Designing a minibinder for a thioesterase superfamily protein

The target is a thioesterase superfamily protein from Alphaproteobacteria.

Target sequence: MTSEIHLDPPTEGFKRHFRQSPLTNPWGPLYSKNTGSAIHIGLWLAEPHTNSRGLAHGGLITALADNAMGLSCGLGIENIAGLVTVGLTVDFLSSARIGQWLEVQPEVVKTGSTLSFAQCLVTADDKACARANATFSVLKR

Starting binder sequence: SEVERQVEAALAQLVREVPVVREPAVRAEARELLREYIERFGFDPELLRNFIEHAGDDPGEFARYLRLMGVVN

Every structure and outcome here reflects how a prediction model sees the interface, and none comes from a laboratory measurement.

1. What does H54T/E61D do to the starting binder, whose His54 rests on target Lys15, Phe18 and Ser32, hydrogen-bonding to Ser32 and the Arg16 backbone, while its Glu61 grazes target Asn34? Predicted binding is far weaker, so the starting design remains the incumbent, the best so far. The model cannot place this variant reliably, perhaps because threonine lacks histidine's reach.

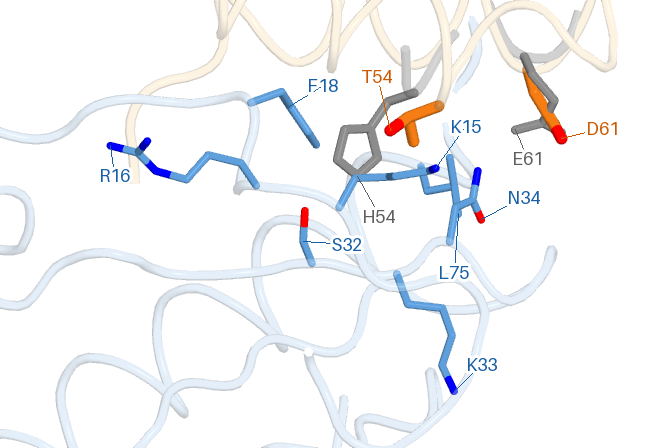
H54T/E61D is shown with old side chains in gray, new ones in orange, and target residues including Lys15, Phe18, Ser32 and Asn34 in blue. The close-ups each come from a single predicted structure, whose polar contacts are dashed; only those that persist from model to model count as bonds in the text.

2. The backbone of binder Glu53 hydrogen-bonds to target Lys15, and binder Asn73 leans on target Leu83, so how does E53L/N73D fare? It is computed to be unfavorable. Leu53 keeps the backbone bond, but Asp73 only brushes target Arg19 and Leu83, and some packing on target Phe18 and Leu71 disappears elsewhere. A negative charge may sit poorly near target Asp66.

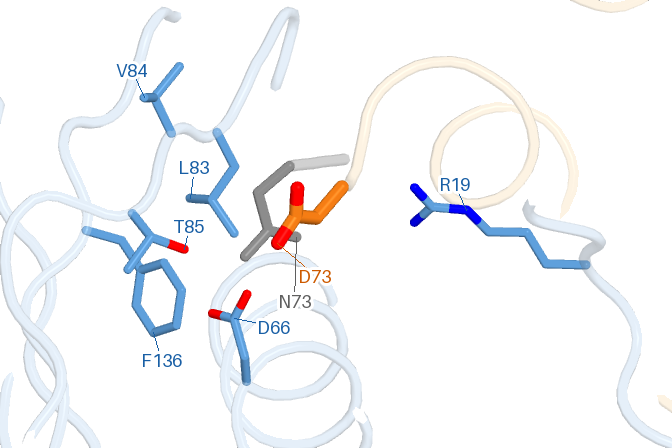
N73D appears with target Arg19, Asp66, Leu83 and Phe136.

3. What about R64E/R67F in the binder's fourth helix, where the arginines hydrogen-bond to the backbones of target Leu75 and Glu78 and lie against Leu75 and Ile80? By the model, this variant is much less likely to bind. No dependable arrangement emerges, plausibly because neither new side chain can donate those hydrogen bonds.

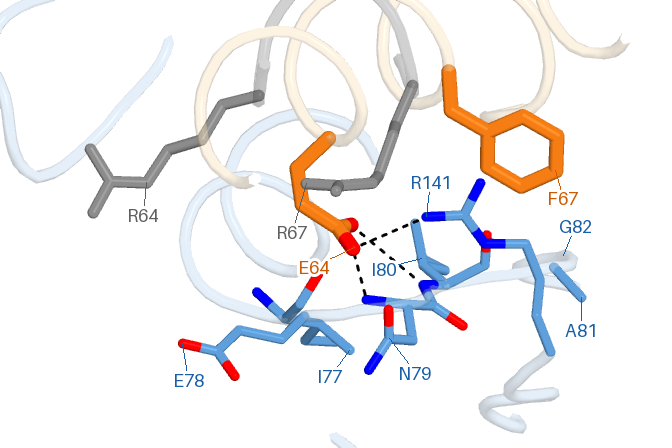
R64E/R67F is drawn beside target Glu78, Ile80 and Arg141.

4. Binder Tyr65 contacts target Phe18 and hydrogen-bonds to Asn34, while binder Met69 skims target Phe18 and Arg19; what follows from Y65T/M69I? Predicted binding weakens. Both new residues meet target Phe18, but the Asn34 contacts vanish, as does binder Arg64's bond to target Leu75. Two beta-branched side chains may suit this helix poorly.

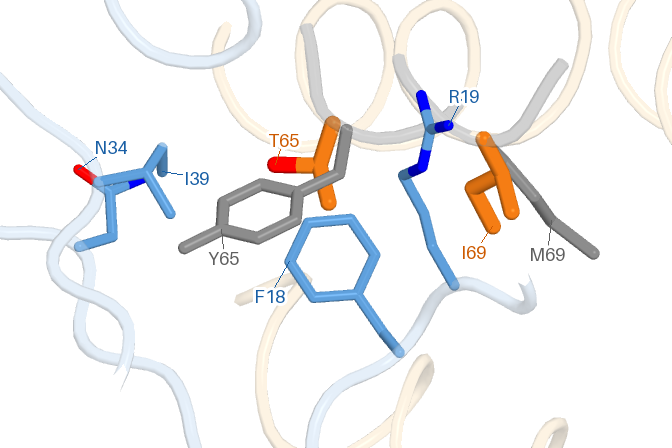
Y65T/M69I is shown near target Phe18, Arg19, Asn34 and Ile39.

5. What happens with E46R/L68Y, given that binder Glu46 forms a salt bridge with target Arg16, and binder Leu68 nestles among target Phe18, Leu71, Gly74 and Leu75? The pair is computed to be strongly unfavorable, and the binder's placement becomes uncertain. Arginine may repel target Arg16, and tyrosine may crowd the leucine's hydrophobic site.

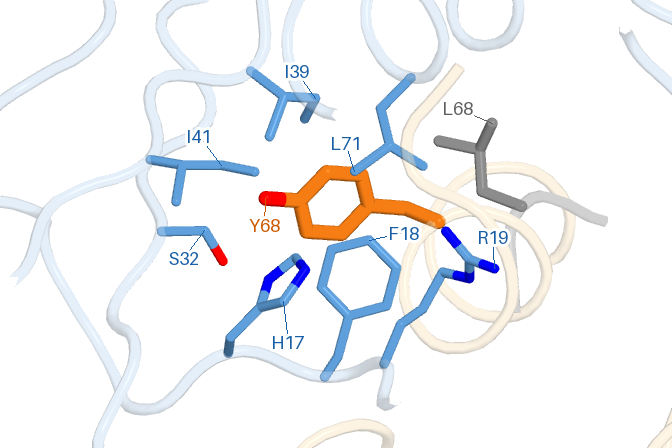
L68Y is overlaid on the incumbent's pose, near target Phe18, Ile39 and Leu71.

6. How does F51L/L68Q compare, changing that same leucine along with binder Phe51, which lies against target Phe18? Binding is far less likely, by the model. There is no trustworthy pose to inspect, but polar glutamine probably matches the greasy surface badly, and losing the aromatic ring may add to the cost.

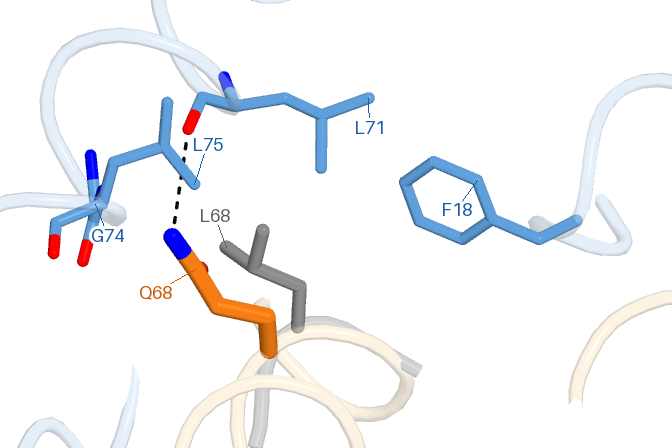
L68Q appears among target Phe18, Leu71, Gly74 and Leu75.

7. And Y65A/L68F, which shrinks one of the binder's contacts with target Phe18 and enlarges another? Predicted binding is much weaker, with no settled placement. Alanine may leave a gap, while phenylalanine, though hydrophobic, may have an awkward shape for the leucine's site.

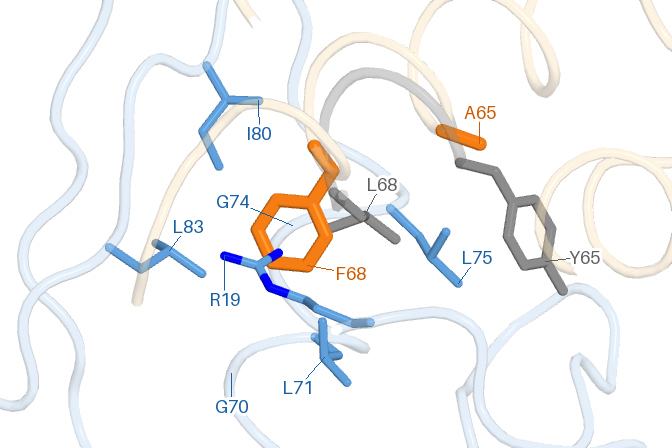
Y65A/L68F is drawn with target Leu71, Gly74, Leu75 and Ile80.

8. Binder Met69 lightly touches target Phe18 and Arg19, and Val72 in the binder's tail rests on that arginine; what does M69D/V72F bring? The computed effect is unfavorable. Yet Asp69 gains a salt bridge to target Arg19, and Phe72 reaches target Asp66, Asn67, Gly70, Leu71, Leu83 and Phe136. Hydrogen bonds from the backbones of binder Glu53 and Val71 are lost, which may offset those gains, though the contacts give no clear explanation.

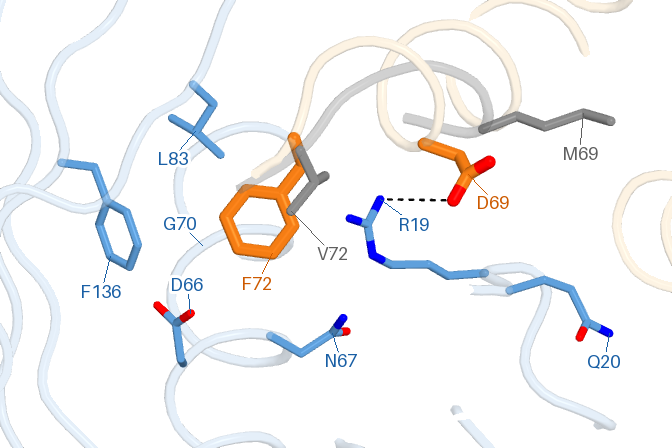
M69D/V72F is shown with target Arg19, Asp66, Leu83 and Phe136.

9. What comes of H54I/Y65V, which replaces the binder rings that hydrogen-bond to target Ser32 and Asn34? The variant is less likely to bind, by the model, and its pose is unresolved. Neither new side chain can form hydrogen bonds, and their branching may also strain the helices.

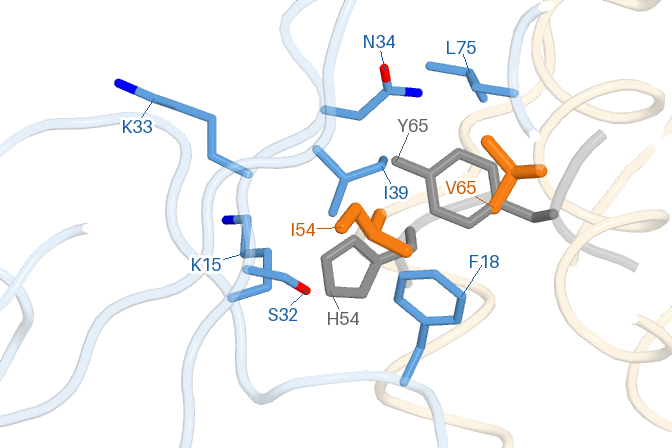
H54I/Y65V appears beside target Phe18, Ser32 and Asn34.

10. With binder Glu61 just reaching target Asn34, and binder Arg67 engaging target Glu78 and Ile80, where does E61Y/R67P lead? It leads to far weaker predicted binding and no reliable complex. Proline probably disrupts the fourth helix besides removing the arginine's contacts, although the tyrosine could contribute.

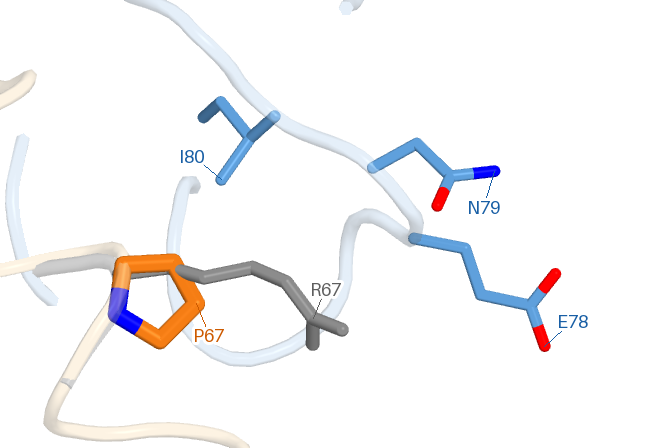
R67P is drawn near target Glu78, Asn79 and Ile80.

11. Binder Leu33 and Asp44 graze target Arg141 and Gln20, respectively; what is the effect of L33Y/D44H? Predicted binding is about the same, and the incumbent stays. The new residues make similarly faint contacts, suggesting tolerant positions at the rim, although binder Val71 loses its packing against target Gly82.

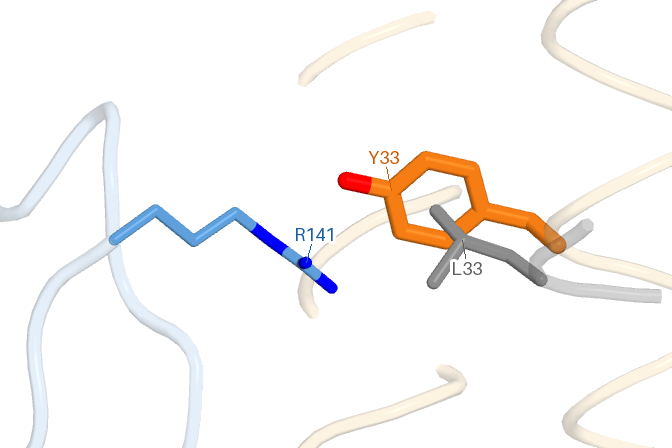
L33Y is shown beside target Arg141.

12. What of Y65L/G70V, which changes the binder tyrosine on target Phe18 and Asn34, plus a fourth-helix glycine with no lasting target contact? This variant is more likely to bind, by the model, and becomes the incumbent. Leu65 only brushes target Phe18 and Asn34, Val70 grazes target Arg141, and binder Arg64 loses its hydrogen bond, so contacts do not explain the gain. Leucine's helical preference or the removal of a flexible glycine might steady the helix.

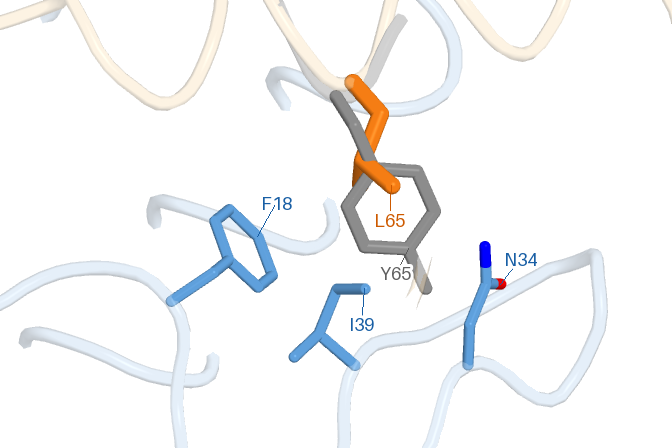
Y65L appears with target Phe18, Asn34 and Ile39.

13. In this incumbent, Leu47 lies against target Phe18, Arg19 and Gln20, while Asn73 skims the patch around target Asp66 and Phe136; how does L47I/N73Y do? Predicted binding is essentially unchanged, so the pair is not kept. Tyr73 hydrogen-bonds to target Asp66 and fits against Asn67, Gly70, Leu71, Leu83 and Phe136, whereas binder Ile47 retains only target Gln20. Gains and losses may cancel.

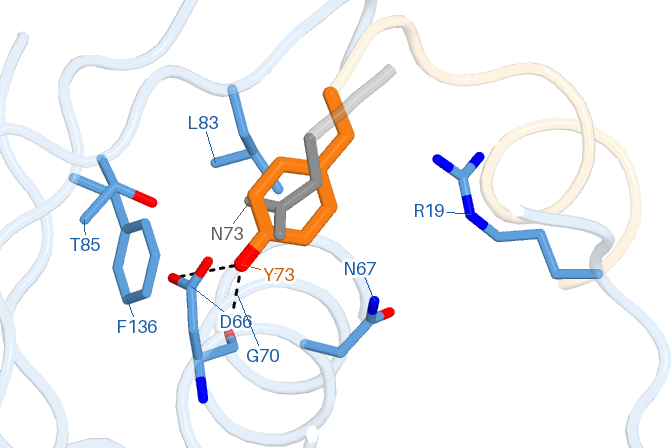
N73Y is drawn among target Asp66, Asn67, Leu83 and Phe136.

14. What does H54D/M69L do, altering the binder histidine on target Lys15, Phe18 and Ser32 and the methionine that grazes target Phe18 and Arg19? It is computed to be highly unfavorable. The model finds no convincing pose, and since threonine and isoleucine also appear in losing variants, the histidine's combination of a flat ring and hydrogen bonding may be hard to replace.

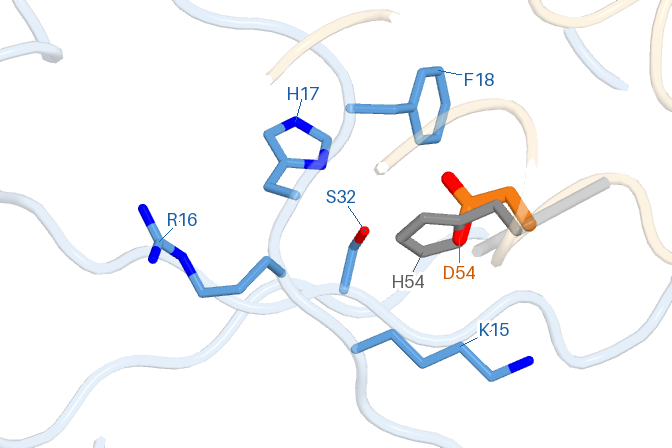
H54D is laid onto the incumbent's pose, beside target Lys15, Arg16, Phe18 and Ser32.

15. Binder Asn50 touches target Arg16 and Phe18 and hydrogen-bonds to the His17 backbone; what if it changes alongside that same methionine, in N50E/M69L? Predicted binding is far weaker, and the placement is unclear. Glutamate may be unable to reproduce the amide's bond, but this variant and the previous one share M69L, which could be hurting both.

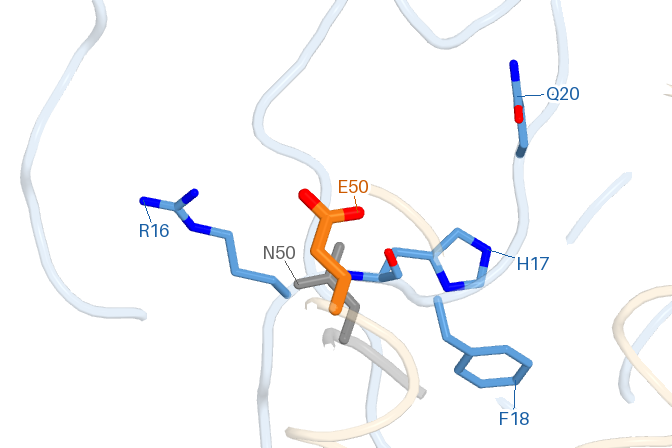
N50E is shown near target Arg16, His17, Phe18 and Gln20.

16. How about E53P/N73Y, at the binder glutamate whose backbone bonds to target Lys15 and the asparagine lying loosely near target Asp66? The pair is computed to be favorable and joins the incumbent. Pro53 rests on target Lys15, while Tyr73 bonds to both the side chain and backbone of target Asp66 and packs against Leu71, Leu83 and Phe136. New hydrogen bonds link binder Met69 to target Arg19 and binder Val72 to target Ala81. A better anchored tail may outweigh the lost contacts of binder Glu46 and Leu47, though neither mutation is tested alone.

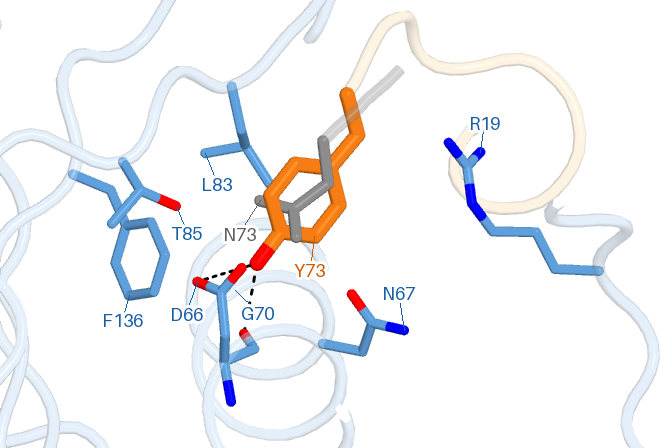
N73Y appears with target Asp66, Gly70, Leu83 and Phe136.

17. Binder Leu47 now has no consistent partner, and binder Val72 pairs backbone to backbone with target Ala81 and Leu83; what results from L47I/V72P? By the model, binding is about as likely as before, and the incumbent stands. Ile47 picks up target Gln20, while Pro72 keeps only the bond to target Leu83, consistent with proline's lack of a backbone amide hydrogen.

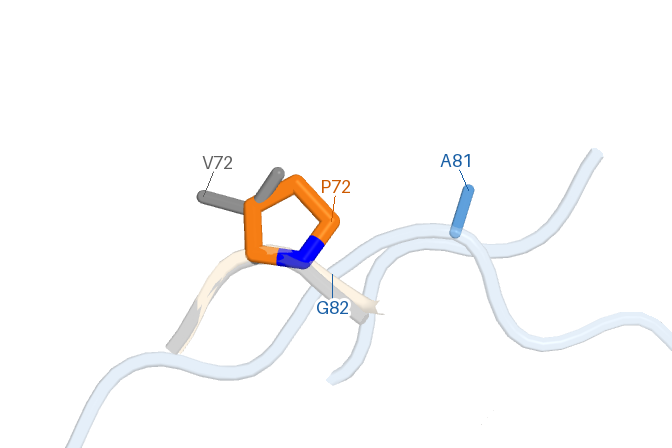
V72P is drawn beside target Ala81 and Gly82.

18. And what of E4D/V72P, which combines that valine's replacement with a mutation in the binder's first helix, where Glu4 has no regular target contact? Predicted binding is stronger, making this variant the incumbent. Asp4 likewise finds no steady partner, Pro72 bonds to the target Leu83 backbone, and binder Met69 loses its bond to target Arg19. The contacts leave the gain unexplained; proline may stiffen the tail, but it brings no net benefit when paired with L47I.

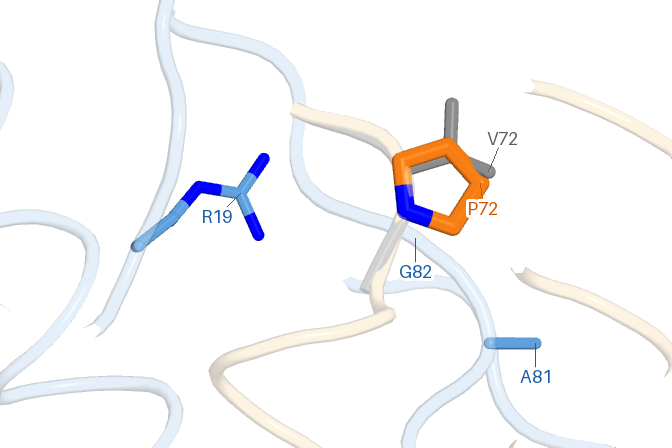
V72P is shown with target Arg19, Ala81 and Gly82.

The best design overall carries E4D/E53P/Y65L/G70V/V72P/N73Y. Its interface is confidently modelled, and its predicted binding is far stronger than the starting design's.

Final binder sequence: SEVDRQVEAALAQLVREVPVVREPAVRAEARELLREYIERFGFDPELLRNFIPHAGDDPGEFARLLRLMVVPY

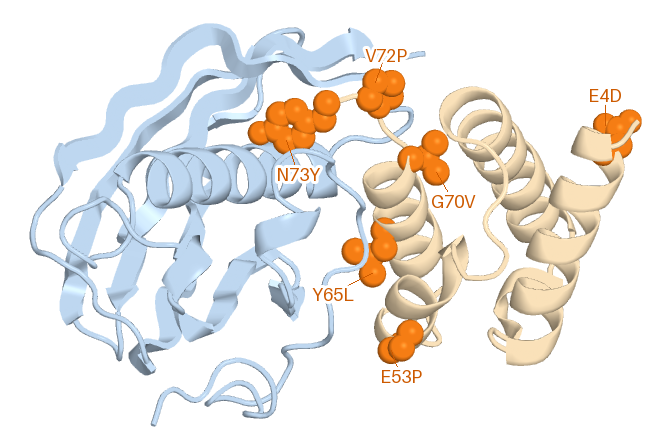
The whole final complex shows the target in pale blue and the binder in pale orange, with side chains that differ from the start as orange spheres.

What, then, does this target want from a binder? The predictions favor surrounding target Phe18 with binder Phe51, His54, Leu65, Leu68 and Met69, with Leu68 also reaching target Ile39, Leu71, Gly74 and Leu75. Around this largely hydrophobic center they retain polar partners: binder Asn50 and His54 for the target backbone at His17 and Arg16, binder Glu61 for target Asn34, and binder Glu36 for target Arg141. Binder Pro53 and Arg64 add packing on target Lys15 and Leu75. In the tail, they favor a compact hydrophobic Val71 against target Ile80 through Gly82, a backbone at position 72 that pairs with target Leu83, and a tyrosine at 73 that can both cover nonpolar surface and hydrogen-bond to target Asp66.

Because the mutations come in pairs, advice on any single position remains an inference. Still, the predictions argue against aromatic or polar replacements for binder Leu68, giving up His54, small or beta-branched residues at 65, proline at 67, and acidic side chains at 50, 64, 69 or 73.